# Fitting a minibinder to a TlpA-like protein

A phenylalanine sits on one of the target's helices, in a site that also offers a leucine, several glutamates and small loop residues. The target is a TlpA-like thiol:disulfide interchange protein from Lysinibacillus, possibly a single domain of it.

Target sequence: MIDNNLRFLKRLEPLQIGDFLNNGTVDSISDVKLYEYIDDYLLVFFFSTACSGCLPVIEALKDFIDKRPNANTIVLFDSPTENVEFLKEYYSNKTTVYQMKHRDMEKVFNVSATPSIFLLNSVGQILFTQIGHHGKTFDQIEKLLLSIVSEKEV

Starting binder, 92 residues: SEEELRAEIKRLEEKEARVLARTLAQLKKVGDKEIAAEFKRSYAEYKKKALGSGLPETESLVLITLFLLRSDHKAEKEYERRKAAGEPTGDN

Predicted complex (target, then binder):
């Protein structure tokens, strides 16, 4: 009886752990989709220059990539092309960066806020998600990644 | 709210100042006065254009700080290039 109302309300809710991040197109030129970047996992970052809270995460991700250059990451960025190109260089070309309008973040991925961070498992299911910047964010991500990918480090 | 917006602007201006100070310190390490002068001209021009752009002030301040992050990064790369090539730098 109320299943249709529950489905409607579910569409209005933010993505949470256990949900799937949609396999949407991340680059319209090459028509490549998000899941093509998944290996054992994928870290997905949604940034915008309209969002001041993105600056701390942009810098914290730089520190993370410098320590873990093999981490599997992608950035979707609503900013002029020059800033998209800057982030590619800033991350030493260790992170895929695509330009994406905020409207497409909402429409394609059901992401309404930036910064938004997702850790996806091999099938695109959300293992971790966060809106905004917190001091422990990357510590939490590192712990989860160690349980997923680091079988042995020698 | 107006109070929240003003607090956010102040926080962004403080961030800009910190990144600017970091950029200037990095340019000192490069030790090239022509590059430092070009940075100062470019920063002033960019800031004027961003603040006069019609964008919300908070977005303009984010763009200005990203310009500074880019400038800092470029200065760091130039310093490392000169150091690796045995060229003079400002910290020696």
């Amino acid at each position: 009886m109320i299943d249709n109302n529950l489905r409607f309300l579910k569409r209005l809710e933010p993505l949470q752990i256990g949900d799937f991040l949609n396999n949407g197109t991340v680059d319209s030129i090459s028509d490549v989709k998000l899941y093509e970047y998944i290996d054992d996992y994928l870290l997905v970052f949604f940034f915008s220059t309209a969002c001041s809270g993105c600056l701390p995460v942009i810098e914290a991700l730089k520190d993370f990539i410098d320590k873990r250059p093999n981490a599997n990451t992608i950035v979707l960025f609503d900013s002029p092309t020059e800033n998209v190109e800057f982030l590619k260089e800033y991350y030493s070309n260790k992170t895929t960066v695509y330009q994406m309008k905020h409207r497409d973040m909402e429409k394609v991925f059901n992401v309404s806020a930036t910064p938004s961070i997702f850790l996806l498992n091999s099938v695109g299911q959300i293992l971790f998600t966060q809106i905004g910047h917190h001091g422990k964010t990357f510590d939490q991500i590192e712990k989860l990644l160690l349980s997923i990918v680091s079988e042995k480090e020698v | 709210s107006e109070e929240e917006l003003r607090a956010e602007i102040k926080r962004l201006e403080e961030k800009e100042a910190r990144v600017l100070a970091r950029t200037l310190a990095q340019l000192k390490k490069v030790g090239d006065k022509e590059i430092a002068a070009e940075f100062k001209r470019s920063y002033a021009e960019y800031k004027k254009k961003a603040l006069g752009s019609g964008l919300p002030e908070t977005e303009s301040l984010v763009l200005i700080t990203l310009f500074l992050l880019r400038s800092d990064h470029k200065a760091e790369k130039e310093y490392e290039r000169r150091k690796a090539a045995g060229e003079p730098t400002g910290d020696n």

All structures and binding effects here are computed, not measured, and may be mistaken.

The binder's third helix lies across the target's T49, L55 and F86, while its first helix offers K15 and R22 for salt bridges with the target's E59. Both chains have an E59, and mutations always refer to the binder.

## 1. E59R and L63I

Do E59R and L63I increase binding, decrease it or leave it unchanged?

They sharply decrease predicted binding. Both original residues rest against the target's T49, and the binder's E59 also meets A50. This candidate has no reliable placement, so neither the charge reversal nor the altered branching can be singled out.

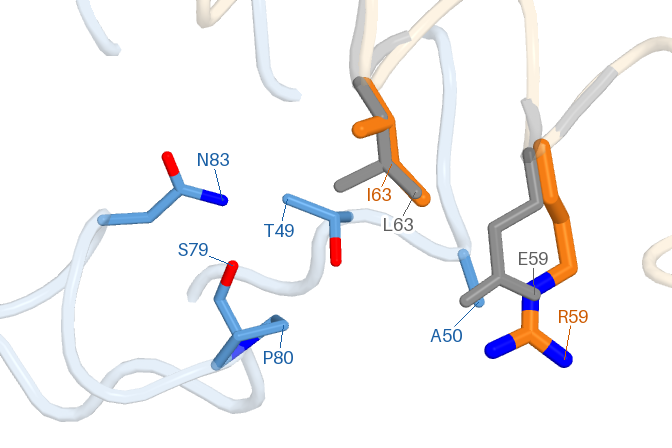
E59R and L63I overlaid on the earlier pose near target T49, A50 and P80, with old side chains gray, new ones orange and target residues blue. In every panel, a dashed line is a polar contact in that particular model; some don't hold up in repeat predictions, and the text doesn't count them.

## 2. E59D

Is E59D likely to gain or lose affinity?

It is predicted to lose affinity. Aspartate keeps the charge and the contact with the target's A50, but no longer reaches T49, suggesting that length matters. Elsewhere, binder L69 trades target F86 for Y90, and binder R70 forms a salt bridge with target E89.

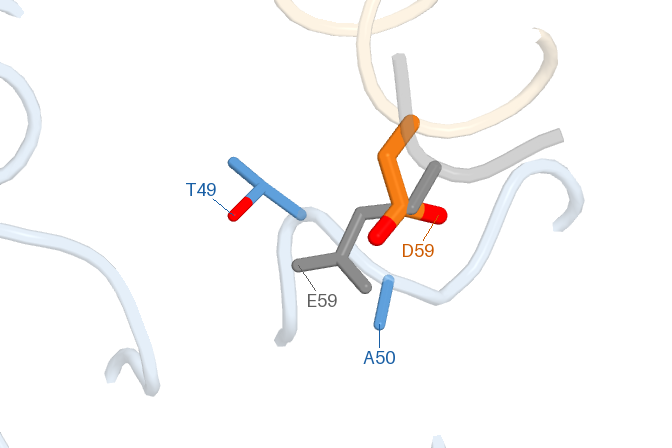
E59D beside target T49 and A50.

## 3. L12R and L63H

Is binding lost with L12R and L63H?

Yes, predicted binding declines steeply. The leucines touch the target's S52 and T49, respectively. Polar replacements may suit these close contacts poorly, but the candidate's position is too uncertain to tell.

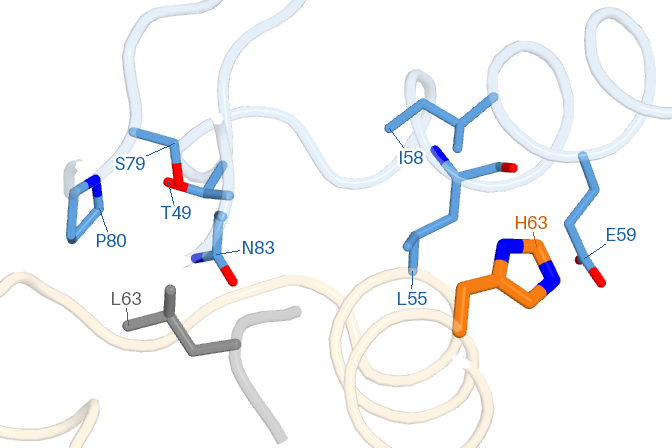
L63H overlaid on the earlier pose near target T49, P80 and N83.

## 4. K15L and L63F

Would K15L with L63F bind more weakly or more strongly?

More weakly, the prediction says. Binder L15 gives up the salt bridge with target E59 and touches L55 instead, while F63 keeps target T49 and adds P80. The new nonpolar contacts may not repay the lost charge pair, though neither mutation is tested alone.

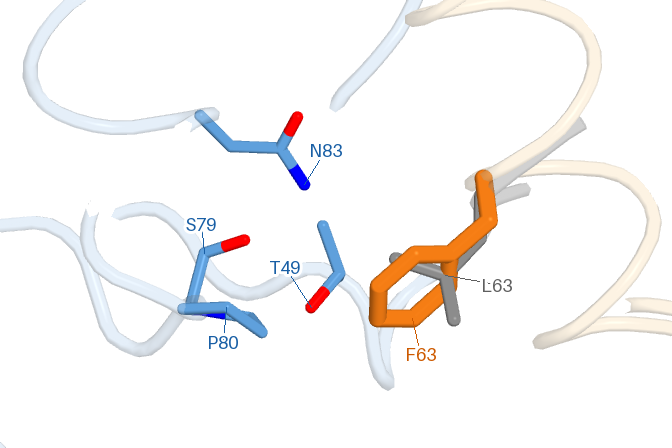
L63F near target T49 and P80.

## 5. R11T and V62Y

How do R11T and V62Y affect binding?

Predicted binding falls a long way, with no dependable binding arrangement. Binder R11 has no lasting target contact, whereas V62 nestles among the target's T49, S52 and L55. Tyrosine may be too bulky there, although R11T could contribute.

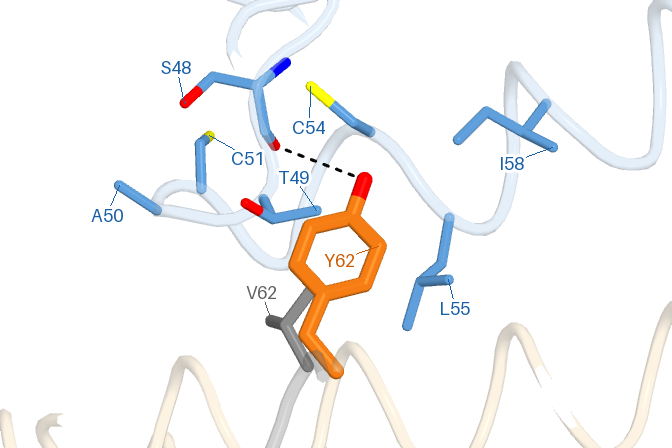
V62Y near target T49, C51 and L55.

## 6. E16A

Does E16A gain or lose affinity?

It gains predicted affinity and is carried forward into the best design so far. Neither residue at this first-helix position holds a contact with the target, so contacts do not explain the gain. Alanine may stabilize the helix.

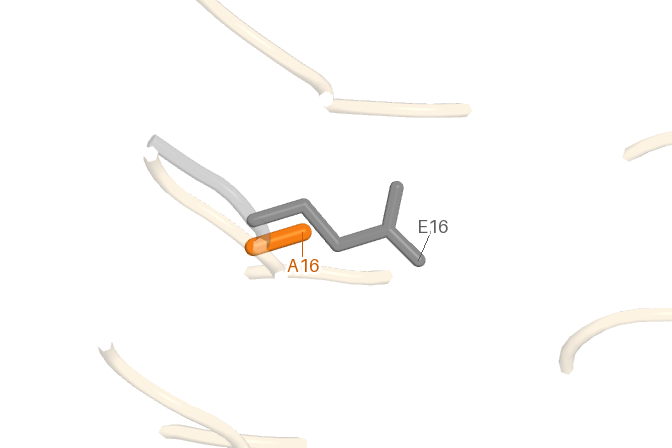
E16A, with no target residue close enough to draw.

## 7. A7E, L51E and L66I

Is binding lost with A7E, L51E and L66I?

Yes, it is expected to drop heavily, and no convincing complex emerges. Only L66 originally contacts the target, at L55 and N83. Charge at position 51 might disturb the binder's second helix, but the three effects cannot be separated.

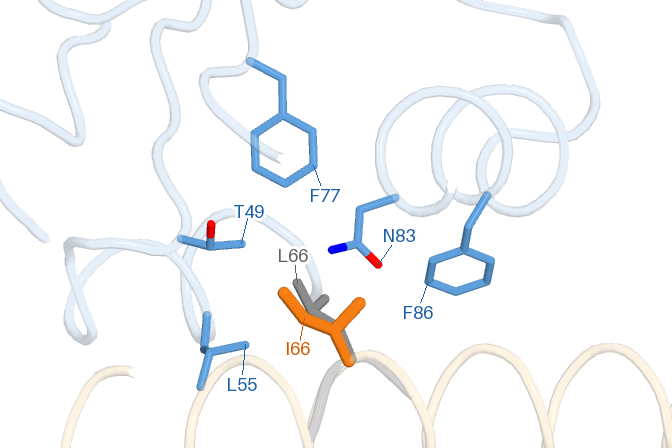
L66I overlaid on the earlier pose near target L55, F77 and N83.

## 8. T65I

Would T65I bind more weakly or more strongly?

More weakly, by prediction. Both side chains lean on the target's L55. Binder L66 loses target N83, while binder R70 gains a salt bridge with target E89, so the larger isoleucine may nudge the helix out of its fit.

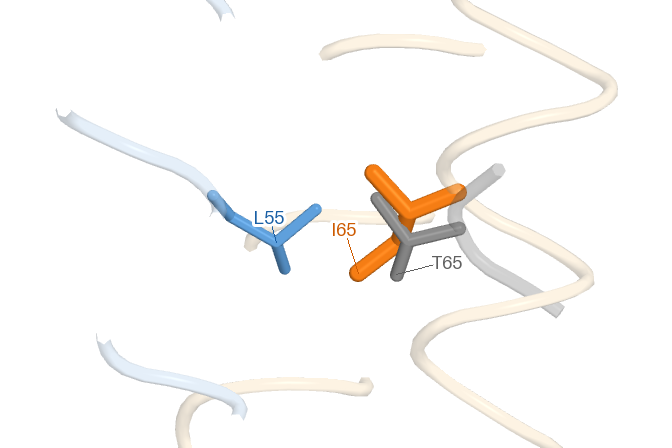
T65I beside target L55.

## 9. A25E

Does A25E raise binding, lower it or leave it alone?

It lowers predicted binding. This first-helix position makes no persistent target contact before or after, leaving the cause unclear. Added negative charge may be unwelcome near an acidic site.

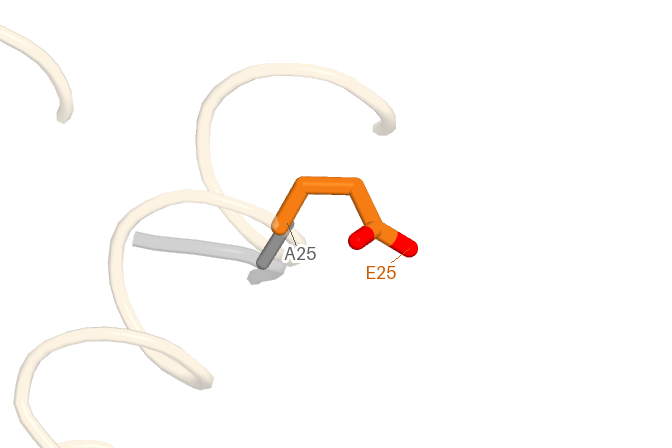
A25E, with no target residue close enough to draw.

## 10. Y46H, L66K and L69Y

Are Y46H, L66K and L69Y likely to gain or lose affinity?

They are predicted to lose a great deal, leaving no trustworthy placement. Originally, binder Y46 grazes target E82, L66 meets target L55 and N83, and L69 meets target E59 and F86. Burying lysine at 66 could be costly, but any of the three may be responsible.

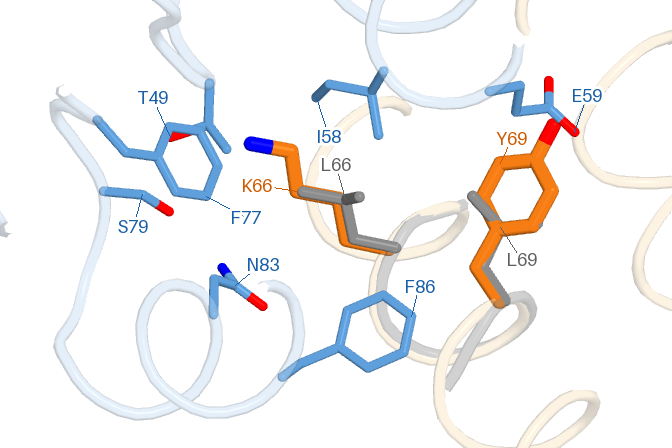
L66K and L69Y overlaid on the earlier pose near target E59, F77 and F86.

## 11. E59R

Is binding lost with E59R alone?

Yes, predicted binding falls drastically, again without a credible complex. Long, positive arginine apparently cannot replace glutamate against the target's T49 and A50. This mutation could by itself account for the first candidate's result.

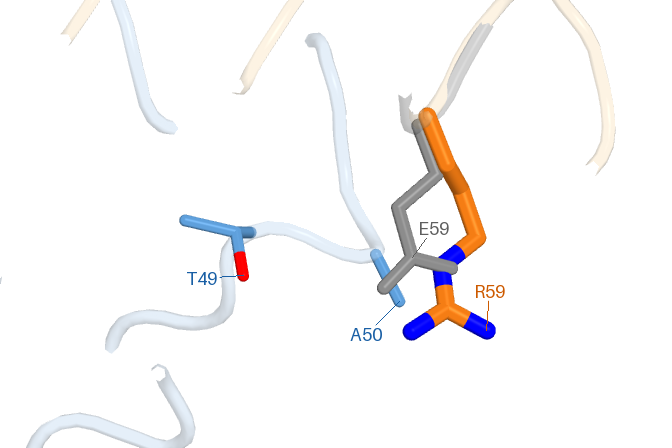
E59R overlaid on the earlier pose beside target T49 and A50.

## 12. L66I and D72L

Would L66I with D72L bind more weakly or more strongly?

More weakly, in the model. Binder I66 keeps the target's L55 and N83 and adds F86, while position 72 has no regular target contact either way. The contacts offer no explanation for the decline.

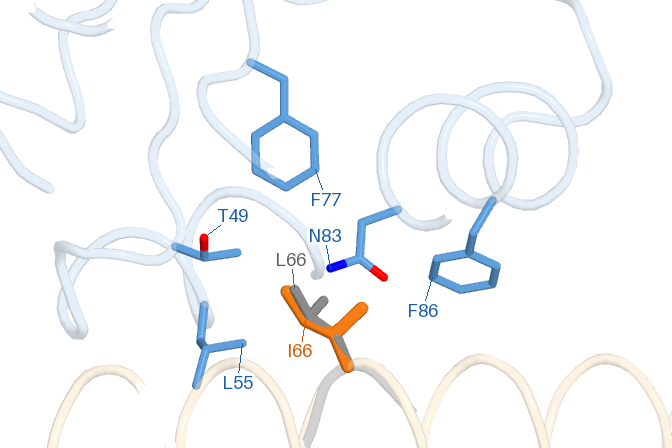
L66I near target L55, N83 and F86.

## 13. Y46D, V62I and R70S

What do Y46D, V62I and R70S do to binding?

They greatly decrease predicted binding. Binder position 46 loses its faint touch on target E82, and I62 adds target C51 to valine's contacts. Serine at 70 leaves target F86 and only brushes E89 and Y90. Uncovering that ring is one plausible cost among the three changes.

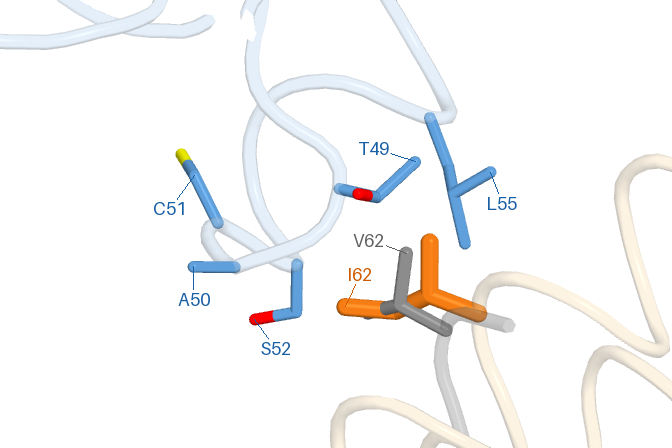
V62I among target T49, C51, S52 and L55.

## 14. T58I and R70Y

Do T58I and R70Y gain or lose affinity?

They gain predicted affinity, and both are kept. Binder I58 just reaches target S52, where threonine had no stable contact. Y70 retains target F86 and adds E89.

Binder Y46 now meets F86 too and hydrogen bonds to target N83, while K15 gains target L55. Binder L66 lets go of L55, and L69 of F86. Aromatic rings gathering around F86 may explain the gain, though neither mutation is isolated.

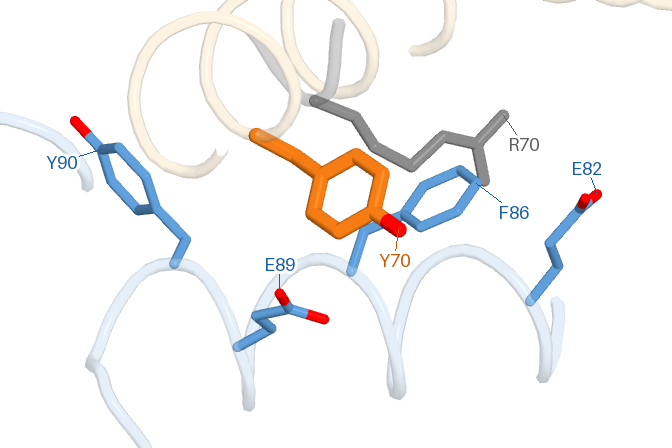
R70Y near target F86, E89 and Y90.

## 15. L66I, K77T and N92Q

Is binding lost with L66I, K77T and N92Q?

No, predicted binding improves, and all three join the best design so far. Binder I66 keeps target F77 and N83 and regains L55. T77 drops a glancing contact with target S92, and binder position 92 remains unengaged.

Binder E59 gains a hydrogen bond to target T49, and L63 reaches target P80 and makes a backbone hydrogen bond to N83. Binder K15 loses target L55, and H73 loses a hydrogen bond to target E89's backbone. L66I also appears in two weaker candidates, so its value may depend on the accompanying mutations.

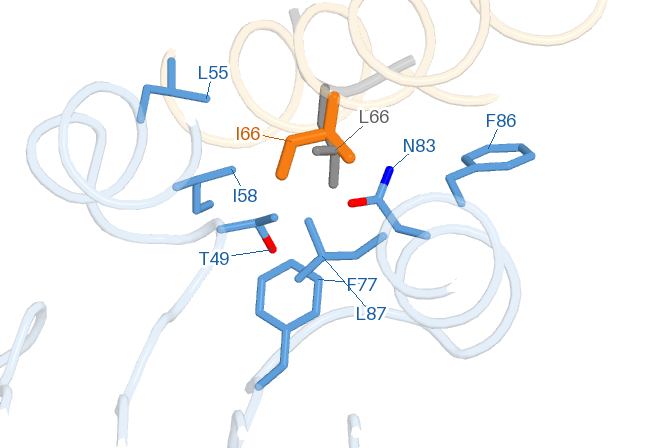
L66I among target L55, F77 and N83.

## 16. Y70K and D72L

Would Y70K with D72L bind more weakly or more strongly?

Much more weakly, according to the prediction. Binder K70 keeps target F86 but loses E89, and position 72 still has no lasting contact. Although I66 gains F86, binder Y46 loses target E82, F86 and its hydrogen bond to N83. The ring at 70 may help position Y46, but D72L could share the blame.

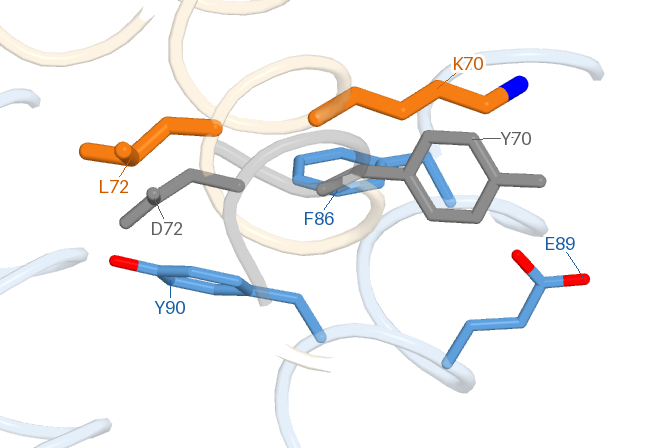
Y70K and D72L, shown with target F86, E89 and Y90.

## What does this target want?

The best design overall is candidate 15, carrying E16A, T58I, L66I, R70Y, K77T and N92Q. It is predicted to bind far better than the start, with a confidently modelled interface.

Final sequence: SEEELRAEIKRLEEKAARVLARTLAQLKKVGDKEIAAEFKRSYAEYKKKALGSGLPEIESLVLITIFLLYSDHKAETEYERRKAAGEPTGDQ

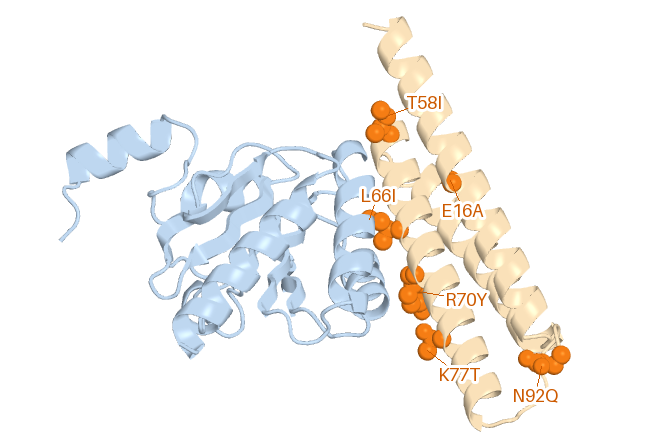
The final complex, with the target pale blue, the binder pale orange and the side chains that differ from the start as orange spheres.

The predictions favor a closely fitted third helix: glutamate at binder position 59 against target T49, modest nonpolar side chains at 62, 63 and 66 over the patch around T49, L55 and F77, and threonine at 65. Around target F86 they favor the binder's aromatic Y46, F67 and Y70, with L69 and H73 against target Y90. At the rim, binder K15 and R22 pair with target E59, binder K49 pairs with target E82, and binder E8 and L12 meet target S52.

The clearest changes to avoid, each tested alone, are arginine or aspartate at 59, isoleucine at 65 and glutamate at 25. Combined mutations also caution against bulk at 62, charge at 66, and giving up K15 or Y70.